Tuning a minibinder against a DUF1330 protein

A proline in a loop, with small residues and lysines nearby, marks the binding site on our target, a DUF1330 domain-containing protein from Alphaproteobacteria.

Target sequence: MTAHVIVIAKPDPGKAAGAKKYAESVQPLLKAAGVAPKLKGPIVETLAGKSSPATALVLEFPDHAAAKAFFEQEAYQDLIPLRDDSFLHMEIHILGPSA

Starting binder, a helical design of 94 residues: SNAEAFAGKAERFLEELKNASLEEFLEKLQDFAAYLLGFYFFMGDDEAARLVEEFLERIGEVVEVRAGEAGGEKEREKKERFEKIAREILAQIQ

The two are predicted to dock like this:
């Protein structure tokens, strides 16, 4: 049963280099996991909500455990300080169980 | 297209920035700049870079007008903040 992760993000424009480095550092981890974006793009309009996010991304993993393991791996955990320093808003959610 | 939708939203951001109160300006500037950077991160091509550069220039025009009108420390700080942000973004889009 596949699992999906939704990412909604707003890079800090005063930390553009850090935001880019985070994105570039995550890419090889996703590739090694065999994960490509199911859906991605700029958020062109926000109809409700306070954060005014800039980008959205949906990742597809083989299952819920694989999604958790990806974000719990040491290589990703090491990027969290950079992520938290470089983004004004970052939401990463694993969607509920698929049938 | 993503470029057409982006440009439409960017135009609306620019109008909001032009009409922003002194109190709202930095928040709206930050939101607009984040939108430009996020667009480039997903598109990554020459057209996206050109569009981002165009809108950064247009933001700079708004910032210059406001700095000239007020001439105060707060308006100069806003200009300095924008110039730093623009430099950061431009360094990433080559």
């Amino acid at each position: 049963m596949t699992a999906h992760v939704i990412v909604i993000a707003k890079p800090d424009p005063g930390k553009a280099a850090g935001a880019k480095k985070y994105a570039e550092s995550v890419q090889p981890l996703l590739k090694a996991a065999g994960v490509a974006p199911k859906l991605k793009g700029p958020i062109v309009e926000t109809l409700a909500g306070k954060s005014s996010p800039a980008t959205a991304l949906v990742l597809e993993f083989p299952d819920h455990a694989a999604a958790k393991a990806f974000f719990e791996q040491e290589a990703y955990q090491d990027l969290i300080p950079l992520r938290d320093d470089s983004f004004l808003h970052m939401e990463i959610h694993i969607l509920g169980p698929s049938a | 297209s993503n470029a057409e939708a982006f440009a439409g939203k960017a135009e609306r951001f620019l109008e909001e920035l032009k009409n922003a109160s002194l109190e709202e300006f930095l928040e709206k500037l930050q939101d607009f700049a984040a939108y430009l950077l996020g667009f480039y991160f997903f598109m990554g091509d020459d057209e996206a870079a050109r569009l981002v550069e165009e809108f950064l220039e247009r933001i700079g025009e708004v910032v210059e007008v406001r700095a000239g009108e007020a001439g105060g420390e707060k308006e100069r700080e806003k200009k300095e903040r924008f110039e730093k942000i623009a430099r950061e973004i431009l360094a990433q889009i080559q």

Every structure and outcome here is a model's computed view of the interface, not a laboratory measurement. Each mutant is made from the best binder so far, called the parent, and compared with it.

Phe41, on binder helix 2, rests against target Ala19 and Lys20. What does Phe41Ile do?

Prediction: The mutant is predicted to bind far better and becomes the parent. Isoleucine keeps both partners, while binder Asn2 gains a hydrogen bond to the target's Lys40 backbone. A compact side chain may seat better against the target helix.

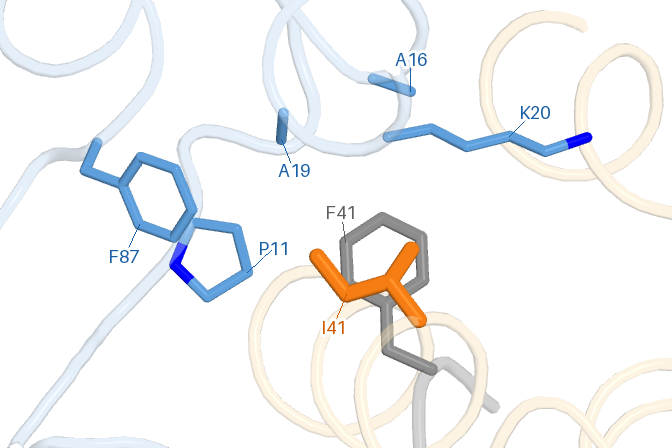
Phe41Ile, with the old side chain gray, the new one orange, and target residues including Ala19 and Lys20 blue. Throughout, dashed lines are the polar contacts of just the one model drawn; a bond that most other predictions lack is treated as absent in the text.

Gln92, on binder helix 4, touches target Ala16, Ala17 and Lys20, with a backbone hydrogen bond to the last. How does Gln92Phe fare?

Prediction: It is expected to reduce affinity sharply. The hydrogen bond survives, but the Ala17 contact goes. A rigid ring may be too bulky here.

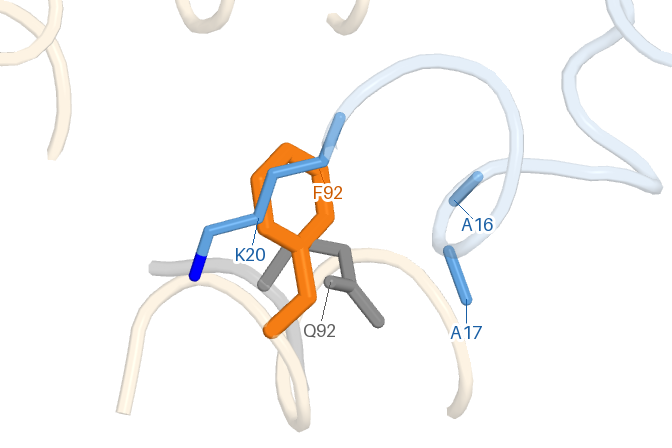
Gln92Phe beside target Ala16, Ala17 and Lys20.

Ala34, on binder helix 2, lies against target Lys10. What follows from Ala34Gln?

Prediction: The mutant is far less likely to bind, by the model, which cannot place it reliably on the target. There is probably too little room for glutamine.

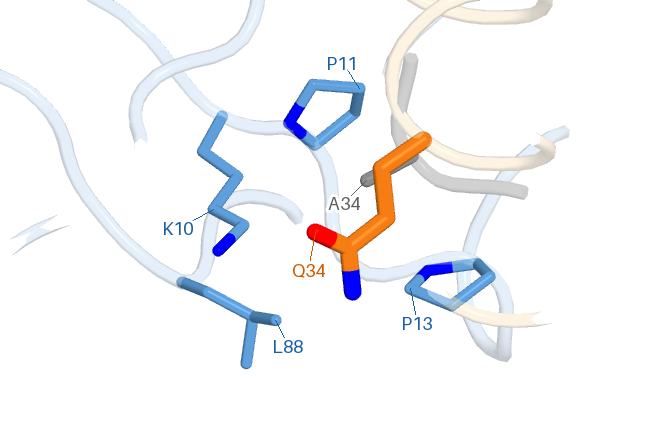
Ala34Gln near target Lys10, Pro11 and Pro13.

Ile85, on binder helix 4, only grazes target Pro13, the loop proline. What about Ile85Tyr?

Prediction: The predicted effect is positive, and the substitution is kept. Tyrosine lies against target Pro13 and Gly14, suggesting that its broad ring covers loop surface that isoleucine hardly reaches.

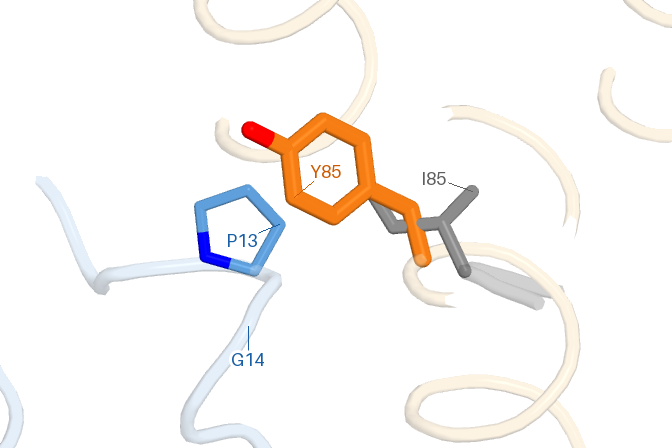
Ile85Tyr beside target Pro13 and Gly14.

Phe13, on binder helix 1, brushes target Ser52. Does Phe13His matter?

Prediction: It is predicted to be very damaging. Histidine has no lasting target contact, and binder Gln30 loses target Pro13 and Leu88. A more polar ring may disturb the binder's own packing.

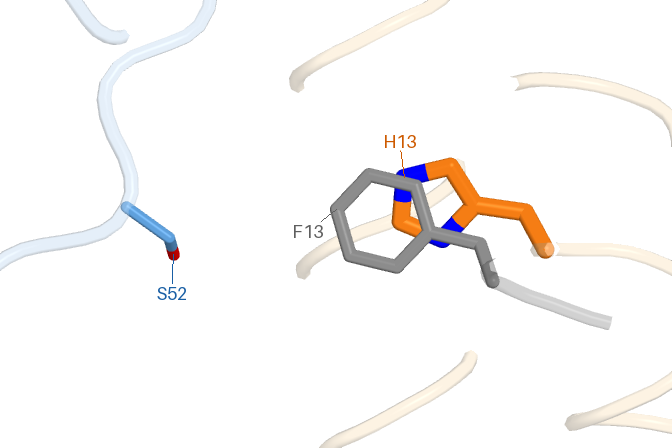
Phe13His near target Ser52.

Binder Ala33 touches target Pro13, while binder Glu88 meets target Gly14 and hydrogen-bonds to the Ala16 backbone. What happens with Ala33Met plus Glu88Ile?

Prediction: The pair is predicted to be tolerated, with no gain, so the parent stays. Methionine keeps Pro13, and isoleucine touches Gly14 and Ala16. Nonpolar contact may offset the lost hydrogen bond.

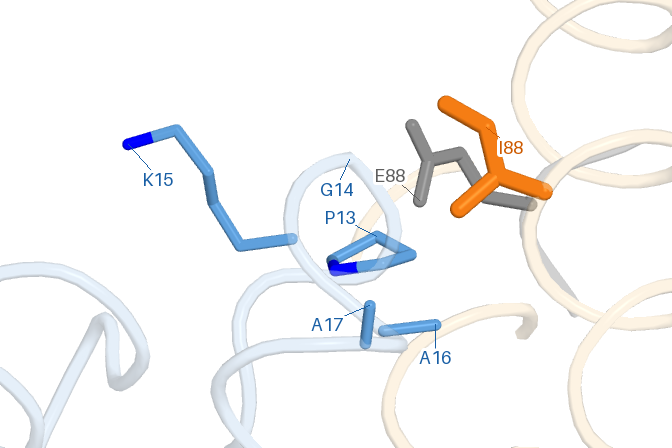
Glu88Ile beside target Gly14 and Ala16.

Binder Ala34 now touches both Lys10 and Pro13 of the target. How does Ala34Arg compare?

Prediction: This mutant is predicted to bind far worse, and its placement is uncertain. Arginine probably crowds the site, and its charge may also repel Lys10.

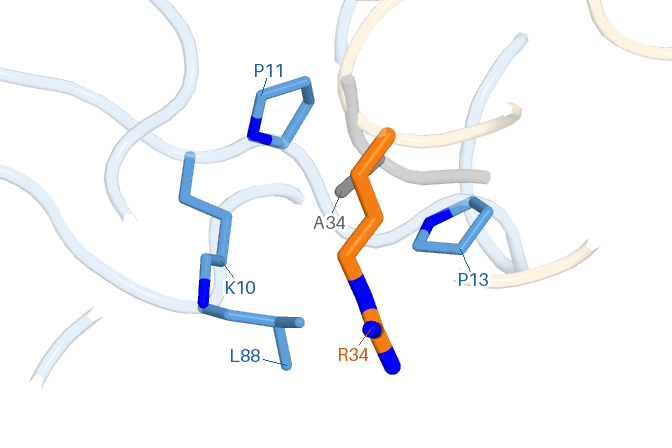
Ala34Arg near target Lys10, Pro11 and Pro13.

On binder helix 4, Lys84 and Glu88 both touch target Gly14, and Glu88 bonds to the target's Ala16 backbone. What do Lys84Asn and Glu88Tyr do together?

Prediction: The predicted effect is strongly negative. Neither new residue stays in contact with the target. A loosened hold on the loop is a likely cause, though neither substitution can be blamed alone.

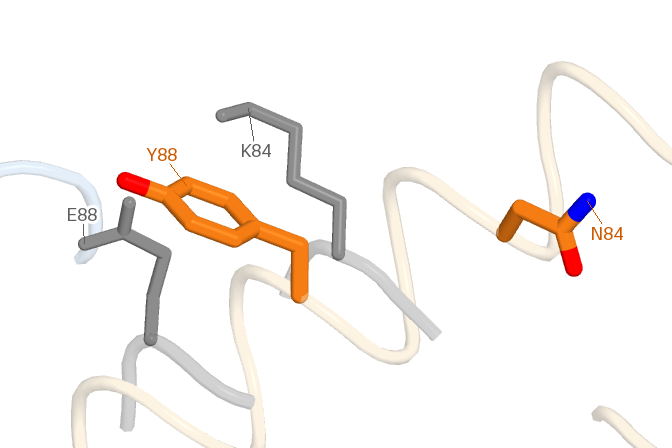
Lys84Asn and Glu88Tyr, with the parent overlaid on the new pose and no target residue close enough to draw.

Binder Phe42, on helix 2, touches target strand residues Lys40, Gly41, Thr55 and Ala56, with a backbone hydrogen bond to Lys40. Binder Glu53, on helix 3, has no regular target partner. What comes of Phe42Met with Glu53Arg?

Prediction: The pair is expected to enhance affinity, and both pass into the parent. Methionine keeps the bond and every partner but Ala56, while arginine makes no lasting target contact. A flexible side chain may suit the strands, but the contacts do not reveal which substitution helps.

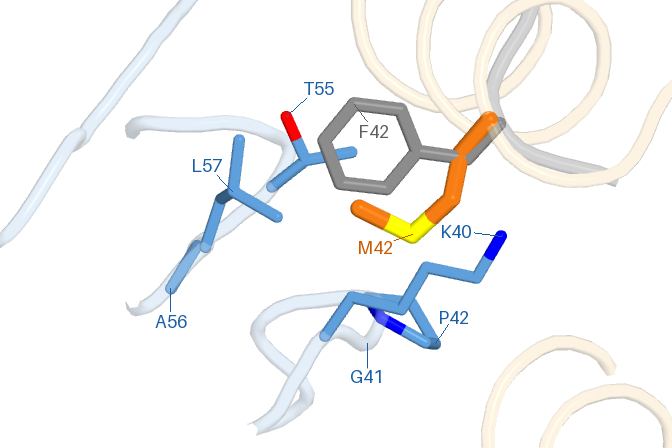
Phe42Met beside target Lys40, Gly41, Thr55 and Ala56.

Ala33, on binder helix 2, still sits against target Pro13. What is the effect of Ala33Tyr?

Prediction: The mutant is less likely to bind, by the model. Tyrosine touches Pro13, but binder Ala34 loses that proline and binder Lys84 loses target Gly14. The ring may wedge its neighbours away from the loop.

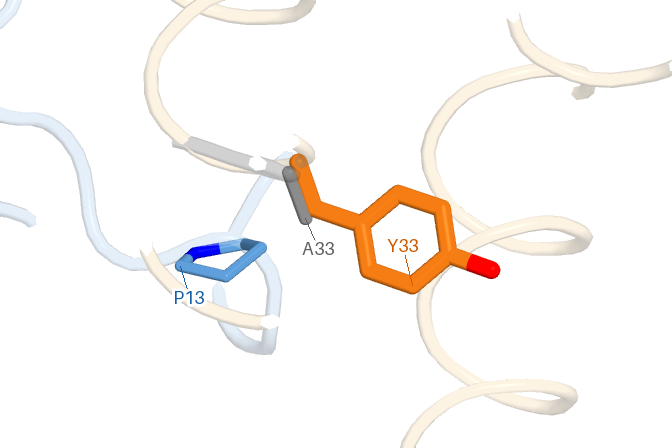
Ala33Tyr beside target Pro13.

Leu37, on binder helix 2, nestles against target Pro11 and Ala16. How does Leu37Asn fare?

Prediction: It is expected to reduce affinity. Asparagine retains Pro11 but loses Ala16, and its polar amide is probably a poor match for this nonpolar patch.

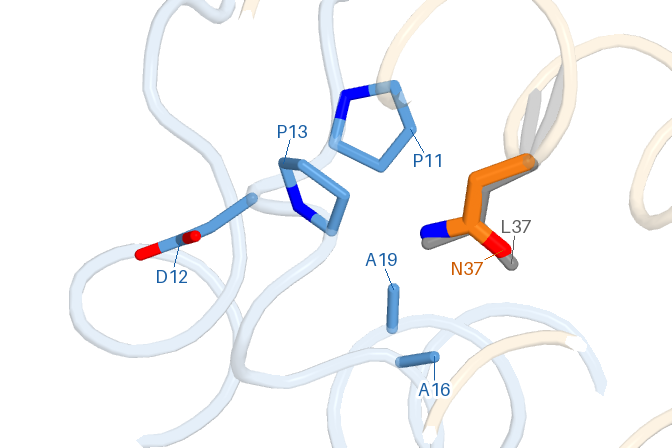
Leu37Asn near target Pro11 and Ala16.

Binder Phe13 skims target Ser52, and binder Gln92 meets target Ala16, Ala17 and Lys20. What if Phe13Met and Gln92Leu come together?

Prediction: The predicted effect is neutral, and the parent stays. Methionine has no stable target contact, while leucine keeps Ala16 and Lys20 without the hydrogen bond. Methionine may preserve the binder's nonpolar packing. Leucine also loses Ala17, so that loss alone seems unlikely to explain Gln92Phe.

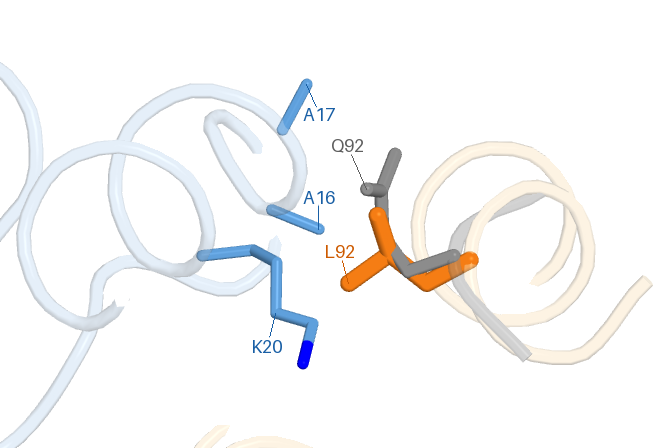
Gln92Leu beside target Ala16, Ala17 and Lys20.

Asn2, on binder helix 1, touches target Pro42. What does Asn2Gln do?

Prediction: The mutant is predicted to bind about as well and is not kept. Glutamine trades Pro42 for a hydrogen bond to the target's Lys40 backbone, apparently an even exchange.

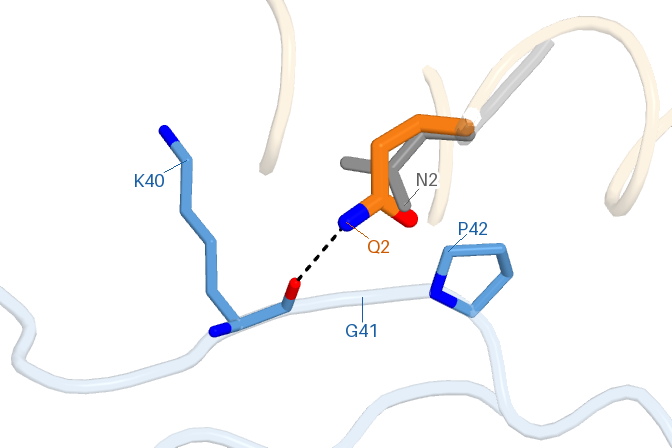
Asn2Gln near target Lys40, Gly41 and Pro42.

Binder Gln92 still lies along target Ala16, Ala17 and Lys20. How does Gln92Asp compare?

Prediction: It is predicted to be damaging. Aspartate only just reaches Lys20. Although its charge complements lysine, it is probably too short and polar to cover the alanines.

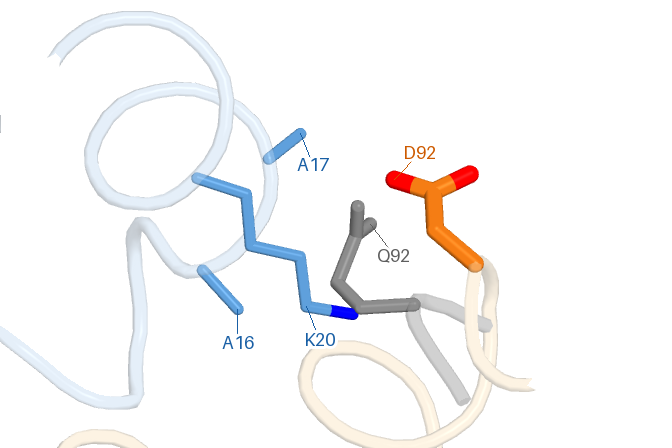
Gln92Asp beside target Ala16, Ala17 and Lys20.

Binder Ala34 remains against target Lys10 and Pro13. What happens with Ala34Ser?

Prediction: Affinity is expected to stay about the same, and the parent is retained. Serine keeps both partners and hydrogen-bonds to the target's Pro11 backbone. It seems small enough to fit, though the bond brings no evident gain.

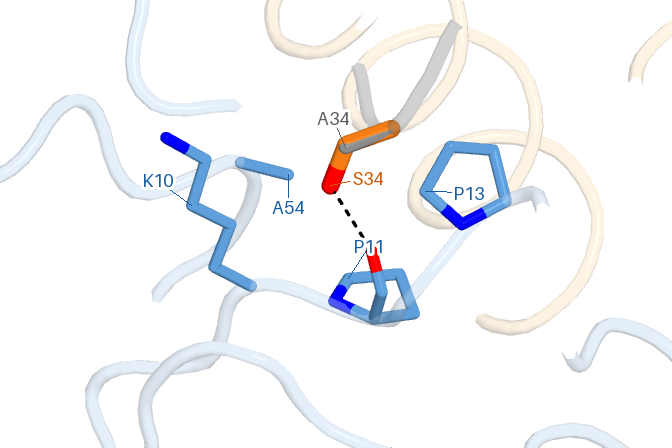
Ala34Ser near target Lys10, Pro11 and Pro13.

Binder Ala34 and Tyr85 share target Pro13, and touch target Lys10 and Gly14 respectively. What follows from Ala34Leu with Tyr85Trp?

Prediction: The mutant is much less likely to bind, by the model, and no dependable binding arrangement emerges. Crowding by leucine would fit the other results at position 34, but tryptophan may contribute.

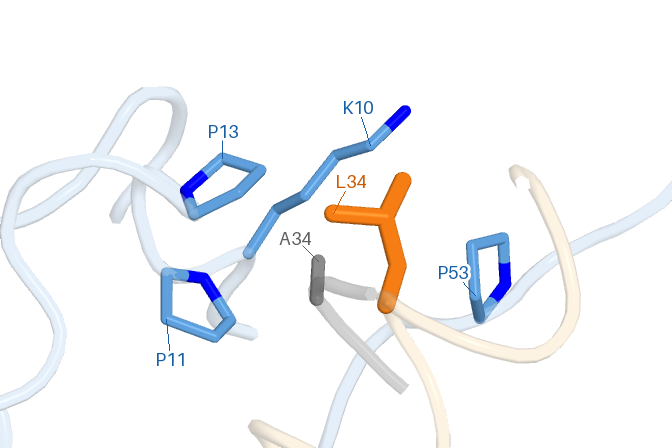
Ala34Leu near target Lys10, Pro11 and Pro13.

On binder helix 2, Gln30 touches target Pro13 and Leu88, while Met42 meets target Lys40, Gly41 and Thr55. What do Gln30Arg and Met42Ile do?

Prediction: They are predicted to be tolerated, without benefit, and are not kept. Arginine holds both partners but brings its positive charge near target Lys10. Isoleucine keeps the backbone bond to Lys40 yet rests only on Thr55. Both positions may allow some variety, or opposing effects may cancel.

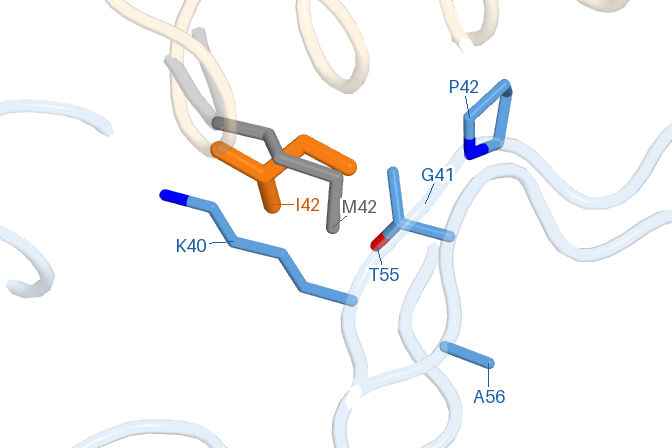
Met42Ile beside target Lys40, Gly41 and Thr55.

The best design overall carries Phe41Ile, Phe42Met, Glu53Arg and Ile85Tyr. It is predicted to bind far better than the start, with a confidently modelled interface.

Final sequence: SNAEAFAGKAERFLEELKNASLEEFLEKLQDFAAYLLGFYIMMGDDEAARLVREFLERIGEVVEVRAGEAGGEKEREKKERFEKYAREILAQIQ

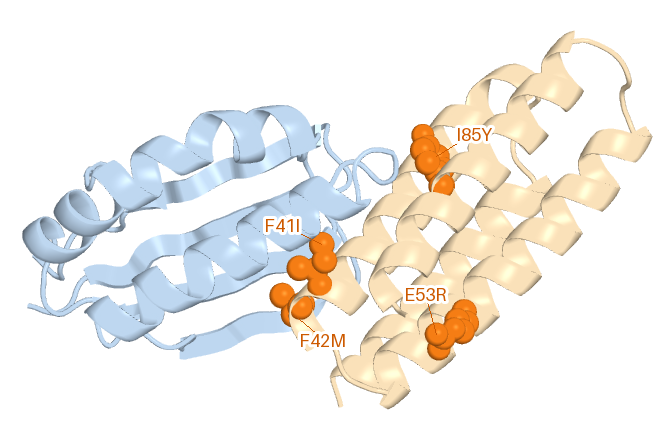
The final complex, with the target pale blue, the binder pale orange and the substituted side chains as orange spheres.

The predictions favor a binder whose helices 2 and 4 fit closely around the target's Pro13 loop. On helix 2, that means alanine or serine at 34, nonpolar leucine at 37, and isoleucine over phenylalanine at 41. Binder Asp31 forms a salt bridge with target Lys10, though its importance is untested. Position 42 meets the target strands through a backbone bond and a nonpolar side chain, with methionine favored alongside binder Arg53. On helix 4, the predictions favor tyrosine at 85, continued loop contact from 84 and 88, and a medium-sized side chain at 92.

In the binder, they argue against long side chains at 34, tyrosine at 33, asparagine at 37, and phenylalanine or aspartate at 92. They also favor keeping binder position 13 nonpolar, even though it scarcely meets the target.